Scientist: The target is the chemotaxis protein CheX from a Sulfuricurvum species: MMLTYILKAAENFCIHQIRLPHQIITEFPKKRTLLAYLDIEAHDGEKYRTYIGCDETLLLCISEIFLGQEITDTETLRDMLLETTNMIVGSAKVLCEEDNCNTFNISTPHLLDSDSLDMPFDKYNTIHIADGEIFMALKAL

The starting binder is this nanobody: QVQLQESGGGLVQPGGSLRLSCAASGTIISLNILGWYRQAPGKERELVASILVFANTAYAESVEGRFTISRDNVKNTLYLQMNSLKPEDTAMYYCRDFVTDSWGQGTQVTVSS

Predicted starting complex, target first:
């Protein structure tokens, strides 16, 4: 259930923000993926770690959307991943509330130091959009 | 439901100033990515300024140094201070909440002698 709202929010991000065709796949991303995470606590006390990953090419596209300009430094690129993570999971919370589901609280997002996807995820999906990829995963805490 | 209402537009001479306001309800603007867009006749809507949660504020090159985006978290209001206005700044100005993809109705800015 939780990943369903996150996936829908990521699809809406593709449709409304990026405005290019996208495809959901069950494979891990093929490109080097930068990862961020945040923790969510459902109203019933269940806790999850949510991961959002993007490749650098997609983050440059996203930076143009949020900033109206191309970025020139890696620090800003990583900040755009934090912004994207916060936006996608924040949108998922809104979608959940609109469905009158048991909503959840969201922590501040954090970057992962590693871009390895060899981690124990419970569930994941990848979206292909243009030449980029959005990875989303969930791990029960 | 998020609601955004712009105000502060008007007619101004070149070199003048205006301050646009965007009153928000149904969202807490200190937690969101927000932006000001403009659309001139016959042109696409373009991002003018953005205020982010983690990254620095950003401005379109055409307005850098002249426009300032800010927010007042107590009033839950987004602002755009526009100084040294030029005829090419003439447009309908909209505020946007990126998280919910919500838009205001717009406020007209006309820079003419």

How does it sit?

Colleague: Every structure and outcome here is computed, not measured, and numbering runs sequentially along each chain. In CDR2, the binder's L52 and F54 lie against target helices, while the backbone of residues 53 to 55 hydrogen-bonds to target E83. Binder S50 bonds to the backbone of target F66. CDR1 touches target M87, and CDR3 reaches target H16 and Q17.

Scientist: The first mutant swaps A to V at position 58 and D to P at 101. What happens?

Colleague: Predicted affinity falls. The new residues still touch target L67 and H16, respectively, though binder L47 loses L67. Proline may constrain the loop, but the contacts don't settle the cause.

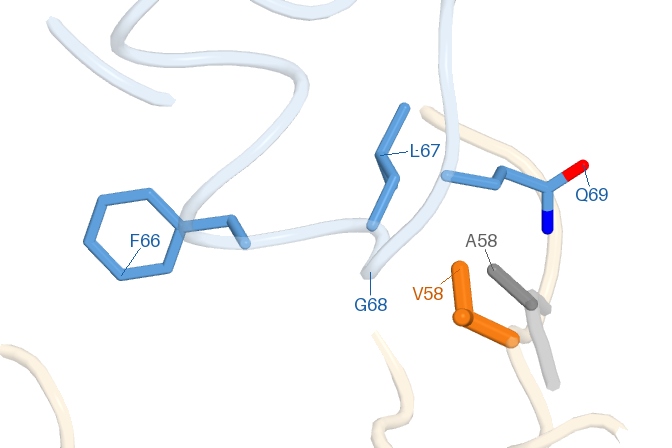
A to V at binder position 58 near target F66, L67 and Q69, with the old side chain gray, the new orange and target residues blue. In every panel, a dashed line is a polar contact in that particular model; a bond that most other predictions lack is treated as absent in the text.

Scientist: What about L to G at 52 with F to I at 98?

Colleague: That is predicted to be very harmful, and the nanobody has no reliable placement. L52 touches target L67, M80 and E83, and F98 covers target I65 and F66. Shrinking both probably sacrifices buried nonpolar surface.

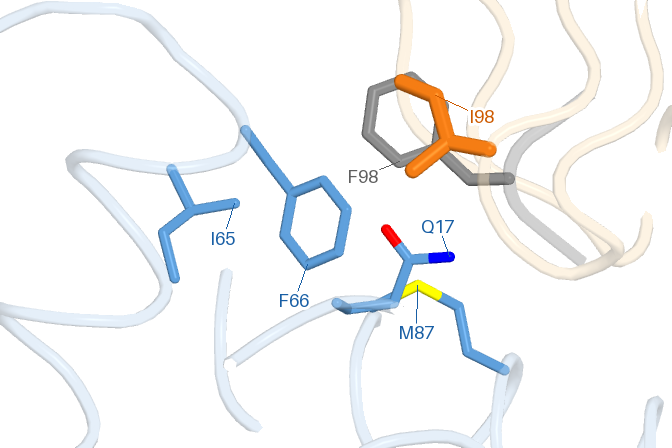
F to I at binder position 98, with target Q17, I65, F66 and M87.

Scientist: And L to D at 52 alone?

Colleague: Predicted affinity falls sharply, again without a trustworthy pose. Aspartate would put a negative charge among the target's oily L67 and M80 and beside its acidic E83, a likely mismatch.

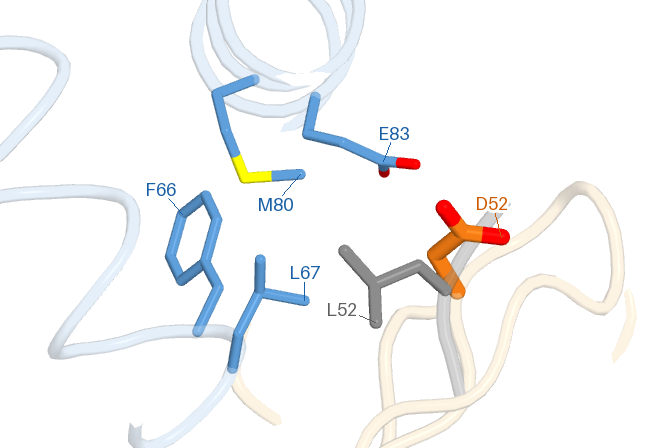
L to D at binder position 52, laid onto the earlier pose, with target F66, L67, M80 and E83.

Scientist: Take F to N at 54, A to T at 55, A to I at 58 and R to Y at 96.

Colleague: Together they are predicted to be very harmful, leaving the docking uncertain. The mutant gives up the ring lying across target L82, N86 and P109, and the arginine bonding to target Q17. Either loss could matter, as could crowding at 55 or 58.

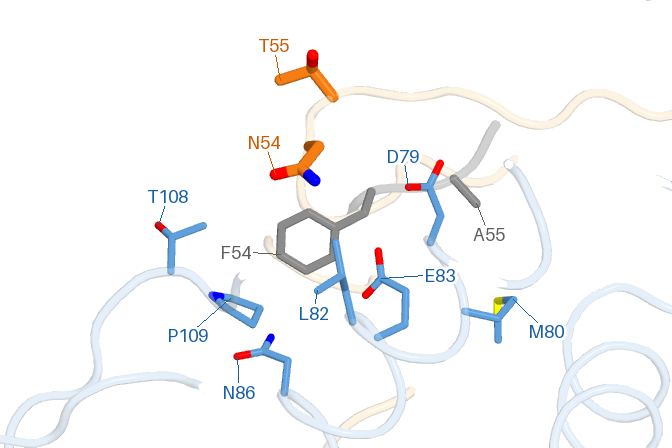
F to N at binder position 54 and A to T at 55, with target residues including D79, L82, E83 and P109.

Scientist: How does L to F at 52 fare?

Colleague: It is predicted to be helpful, and this mutant becomes the incumbent, the design to beat. Phenylalanine keeps leucine's partners and adds target F66, so it probably fills the nonpolar hollow better. Binder V99 and T100 also reach target G90 and V94.

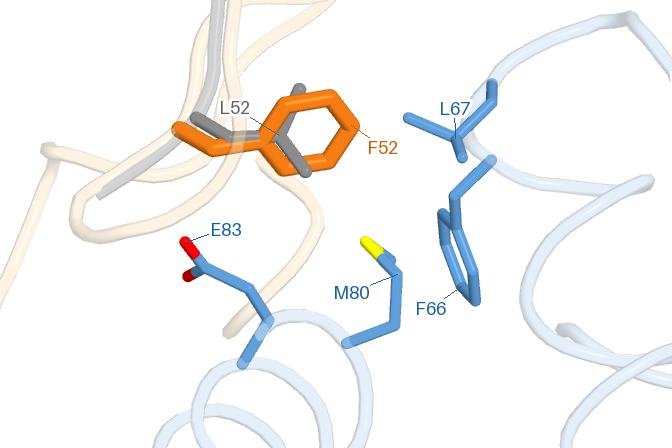
L to F at binder position 52, with target F66, L67, M80 and E83.

Scientist: Now I to A at 33, F to Y at 54, A to V at 55 and F to Y at 98?

Colleague: Predicted affinity rises, and all four carry forward. V55 adds contacts with target L67, D79, M80 and E83 that alanine lacks in the preceding design. A33 still meets target M87, and both tyrosines keep their backbone bonds. Valine's packing is a plausible contributor, but no swap is isolated.

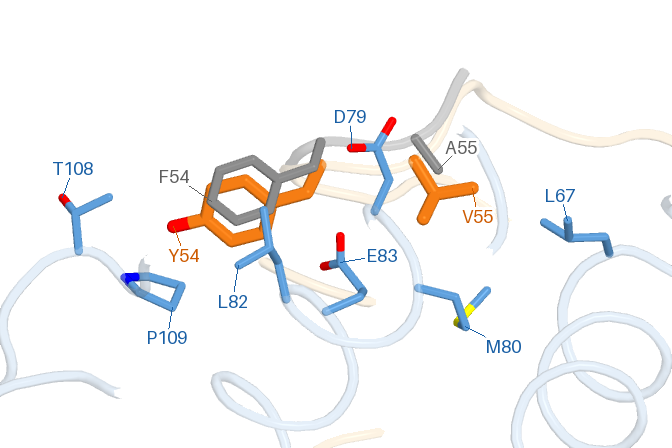
F to Y at binder position 54 and A to V at 55, with target residues including L67, D79, M80 and E83.

Scientist: Suppose A to G at 33 and Y to N at 98.

Colleague: Predicted affinity falls steeply. G33 loses target M87, and binder S50 loses its bond to F66. N98 retains tyrosine's partners, target Q17 and F66, though a small polar group probably covers F66 less well.

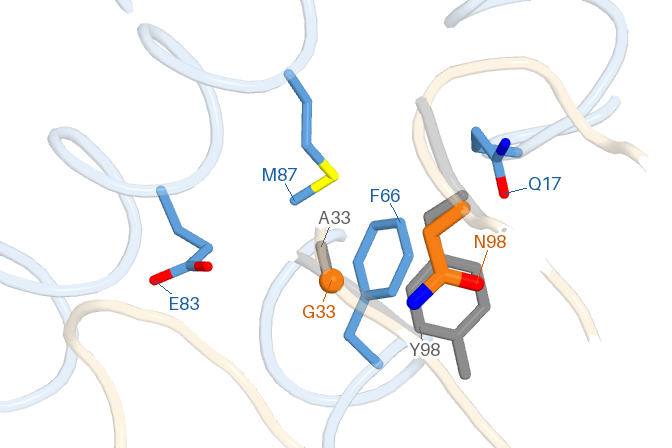
Y to N at binder position 98 and A to G at 33, with target Q17, F66, E83 and M87.

Scientist: What of N to K at 32, S to D at 50, Y to H at 59 and V to A at 99?

Colleague: The set is predicted to be very harmful, and no dependable complex emerges. N32 and Y59 only graze the target. S50, however, donates a hydrogen bond to the backbone of target F66, which charged aspartate would struggle to replace, and V99 lies against target M87, G90 and S91. Those two swaps are the likelier suspects.

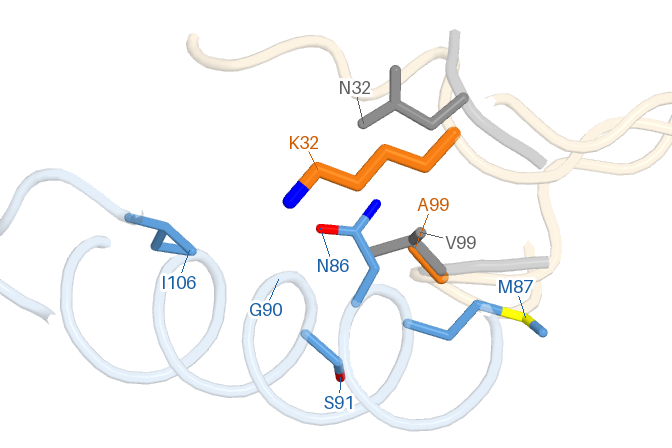
V to A at binder position 99 and N to K at 32, laid onto the earlier pose, with target N86, M87, G90 and S91.

Scientist: Consider L to T at 31, T to S at 57 and D to G at 101.

Colleague: They are predicted to be harmless, and the incumbent stays. T31 gains a backbone bond to target N86, G101 gives up target H16, and 57 stays clear of the target. Gains and losses may cancel.

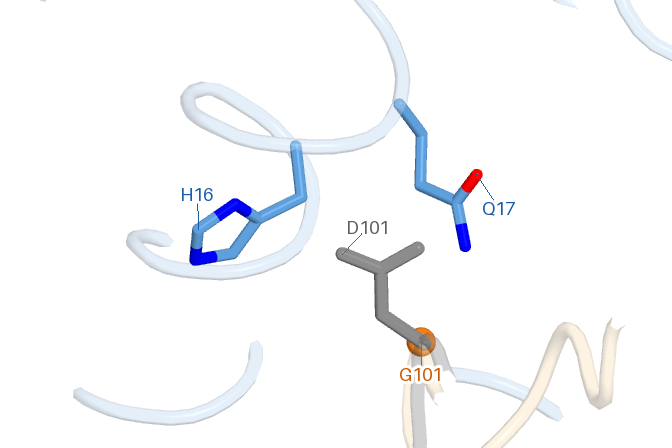
D to G at binder position 101, with target H16 and Q17.

Scientist: And A to L at 33, F to Y at 52, Y to W at 54 and R to S at 96?

Colleague: Predicted affinity falls a long way. Y52 adds a bond to the backbone of target F66, and L33 and W54 keep the old contacts. But S96 loses arginine's bonds to target H16 and Q17, and binder V99 slips off M87 and G90. Losing that CDR3 anchoring may outweigh the new bond.

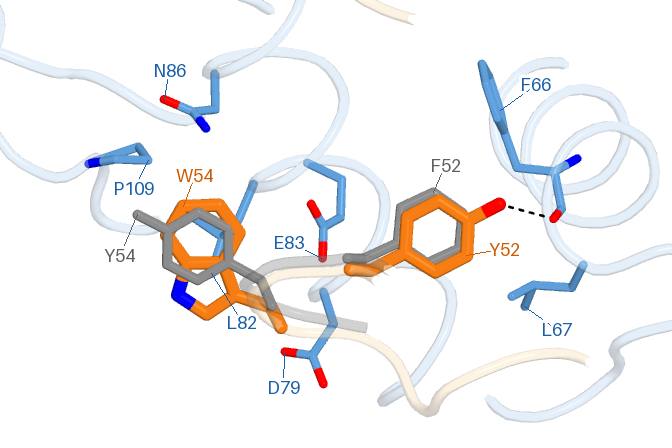
Y to W at binder position 54 and F to Y at 52, with target residues including F66, L67, L82 and E83.

Scientist: What does T to S at 57 do alone?

Colleague: Predicted affinity is essentially unchanged, so the incumbent stands. Neither residue holds a steady target contact, which probably makes the missing methyl unimportant.

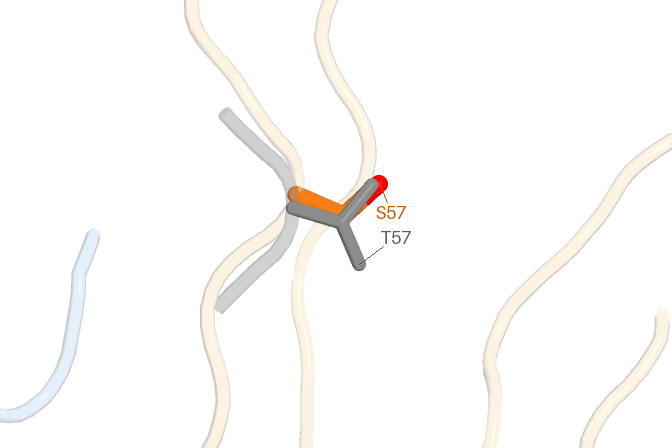
T to S at binder position 57, with no target residue close enough to draw.

Scientist: And Y to W at 54 by itself?

Colleague: That is predicted to be harmless, and the incumbent remains. Tryptophan keeps tyrosine's partners and adds target D79, while binder V99 and D101 lose hydrogen bonds. The site seems to accept a larger ring, so this swap alone is unlikely to explain the four-swap mutant's fall.

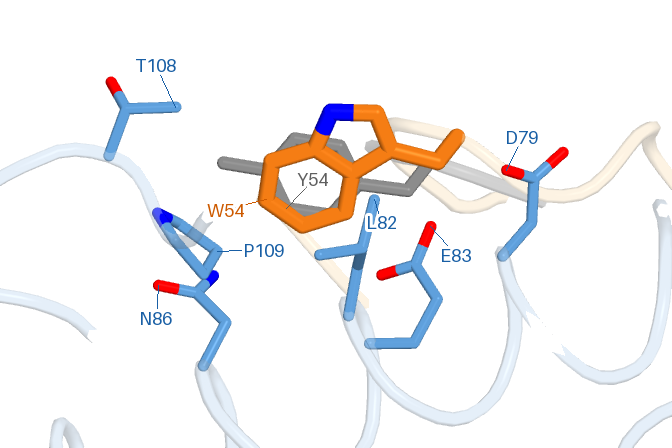
Y to W at binder position 54, with target residues including D79, L82, E83 and P109.

Scientist: How about L to T at 31, V to L at 53 and T to S at 57?

Colleague: Predicted affinity rises, giving a new incumbent. T31 bonds through its backbone to target N86, L53 keeps the backbone bond to E83, and binder Y98 gains M87. The swaps at 31 and 57 bring no gain when combined with G101, so L53 may contribute, but its contacts don't show how.

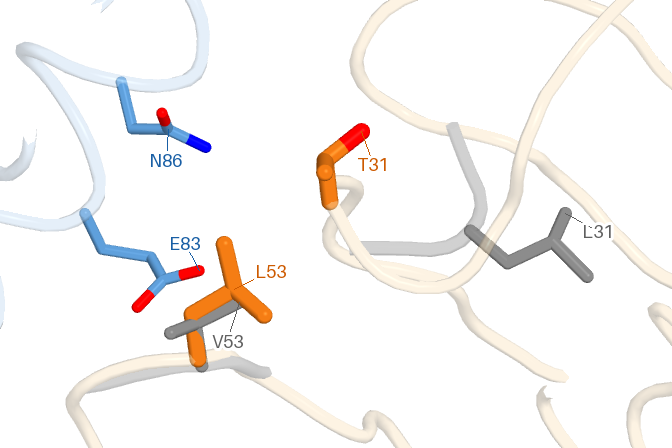
V to L at binder position 53 and L to T at 31, with target E83 and N86.

Scientist: Then L to Y at 53?

Colleague: This swap is predicted to be very harmful. The backbone bond to target E83 survives, but binder S50 and R96 lose their bonds to F66 and Q17, and Y98 leaves M87. The bulky ring may shift the whole nanobody.

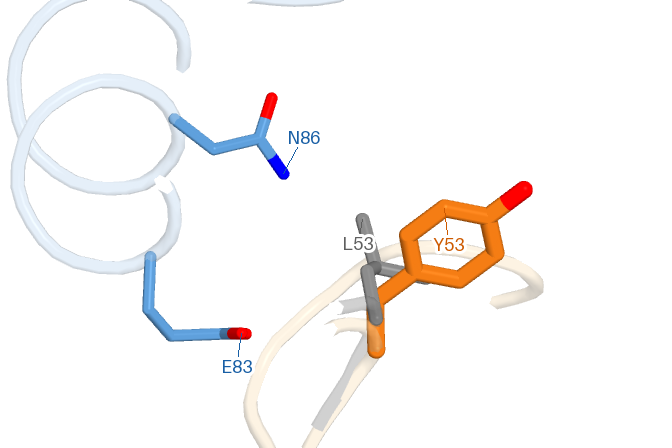
L to Y at binder position 53, with target E83 and N86.

Scientist: And N to H at 32 with D to L at 101?

Colleague: The pair is predicted to be helpful and is kept. Position 32 makes no lasting target contact either way. L101 trades aspartate's hydrogen bond to target H16 for a broader fit against N12, H16 and Q17. That may explain the gain, though the swaps aren't separated.

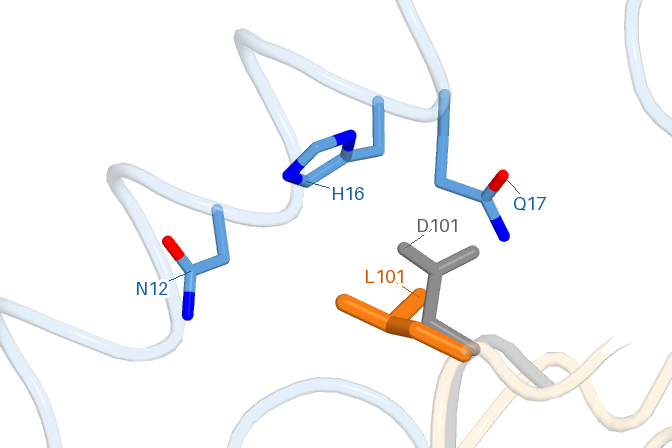
D to L at binder position 101, with target N12, H16 and Q17.

Scientist: Which design is best overall?

Colleague: That one, with a confidently modelled interface and predicted affinity far above the start: QVQLQESGGGLVQPGGSLRLSCAASGTIISTHALGWYRQAPGKERELVASIFLYVNSAYAESVEGRFTISRDNVKNTLYLQMNSLKPEDTAMYYCRDYVTLSWGQGTQVTVSS

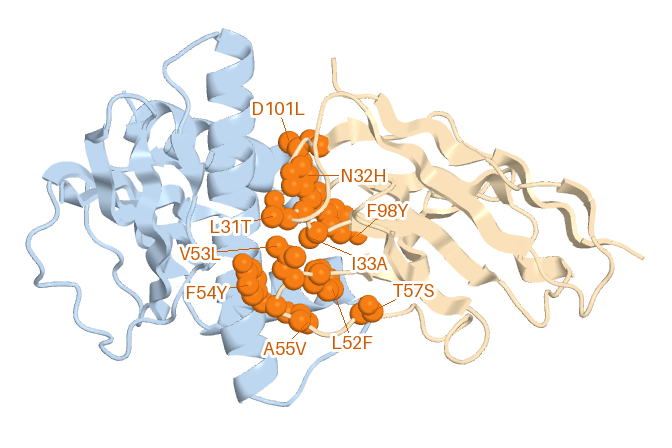
The final complex, with the target pale blue, the binder pale orange and side chains that differ from the start as orange spheres.

Scientist: So what does this target want?

Colleague: The predictions favor a nonpolar CDR2 core with hydrogen bonds around it. Position 52 does best with phenylalanine against target F66 and L67, and poorly with aspartate. Position 54 accommodates aromatic rings over target L82 and P109, while 53 suits an aliphatic residue, not tyrosine, with its backbone bonded to target E83.

With less certainty, since these change in groups, they favor alanine at 33, serine at 50, valine at 55 and 99, arginine at 96 for target Q17, an aromatic at 98 over target F66, and leucine at 101 against target H16. Avoid shrinking the side chains at 52, 96 and 98, or putting charge into the nonpolar core.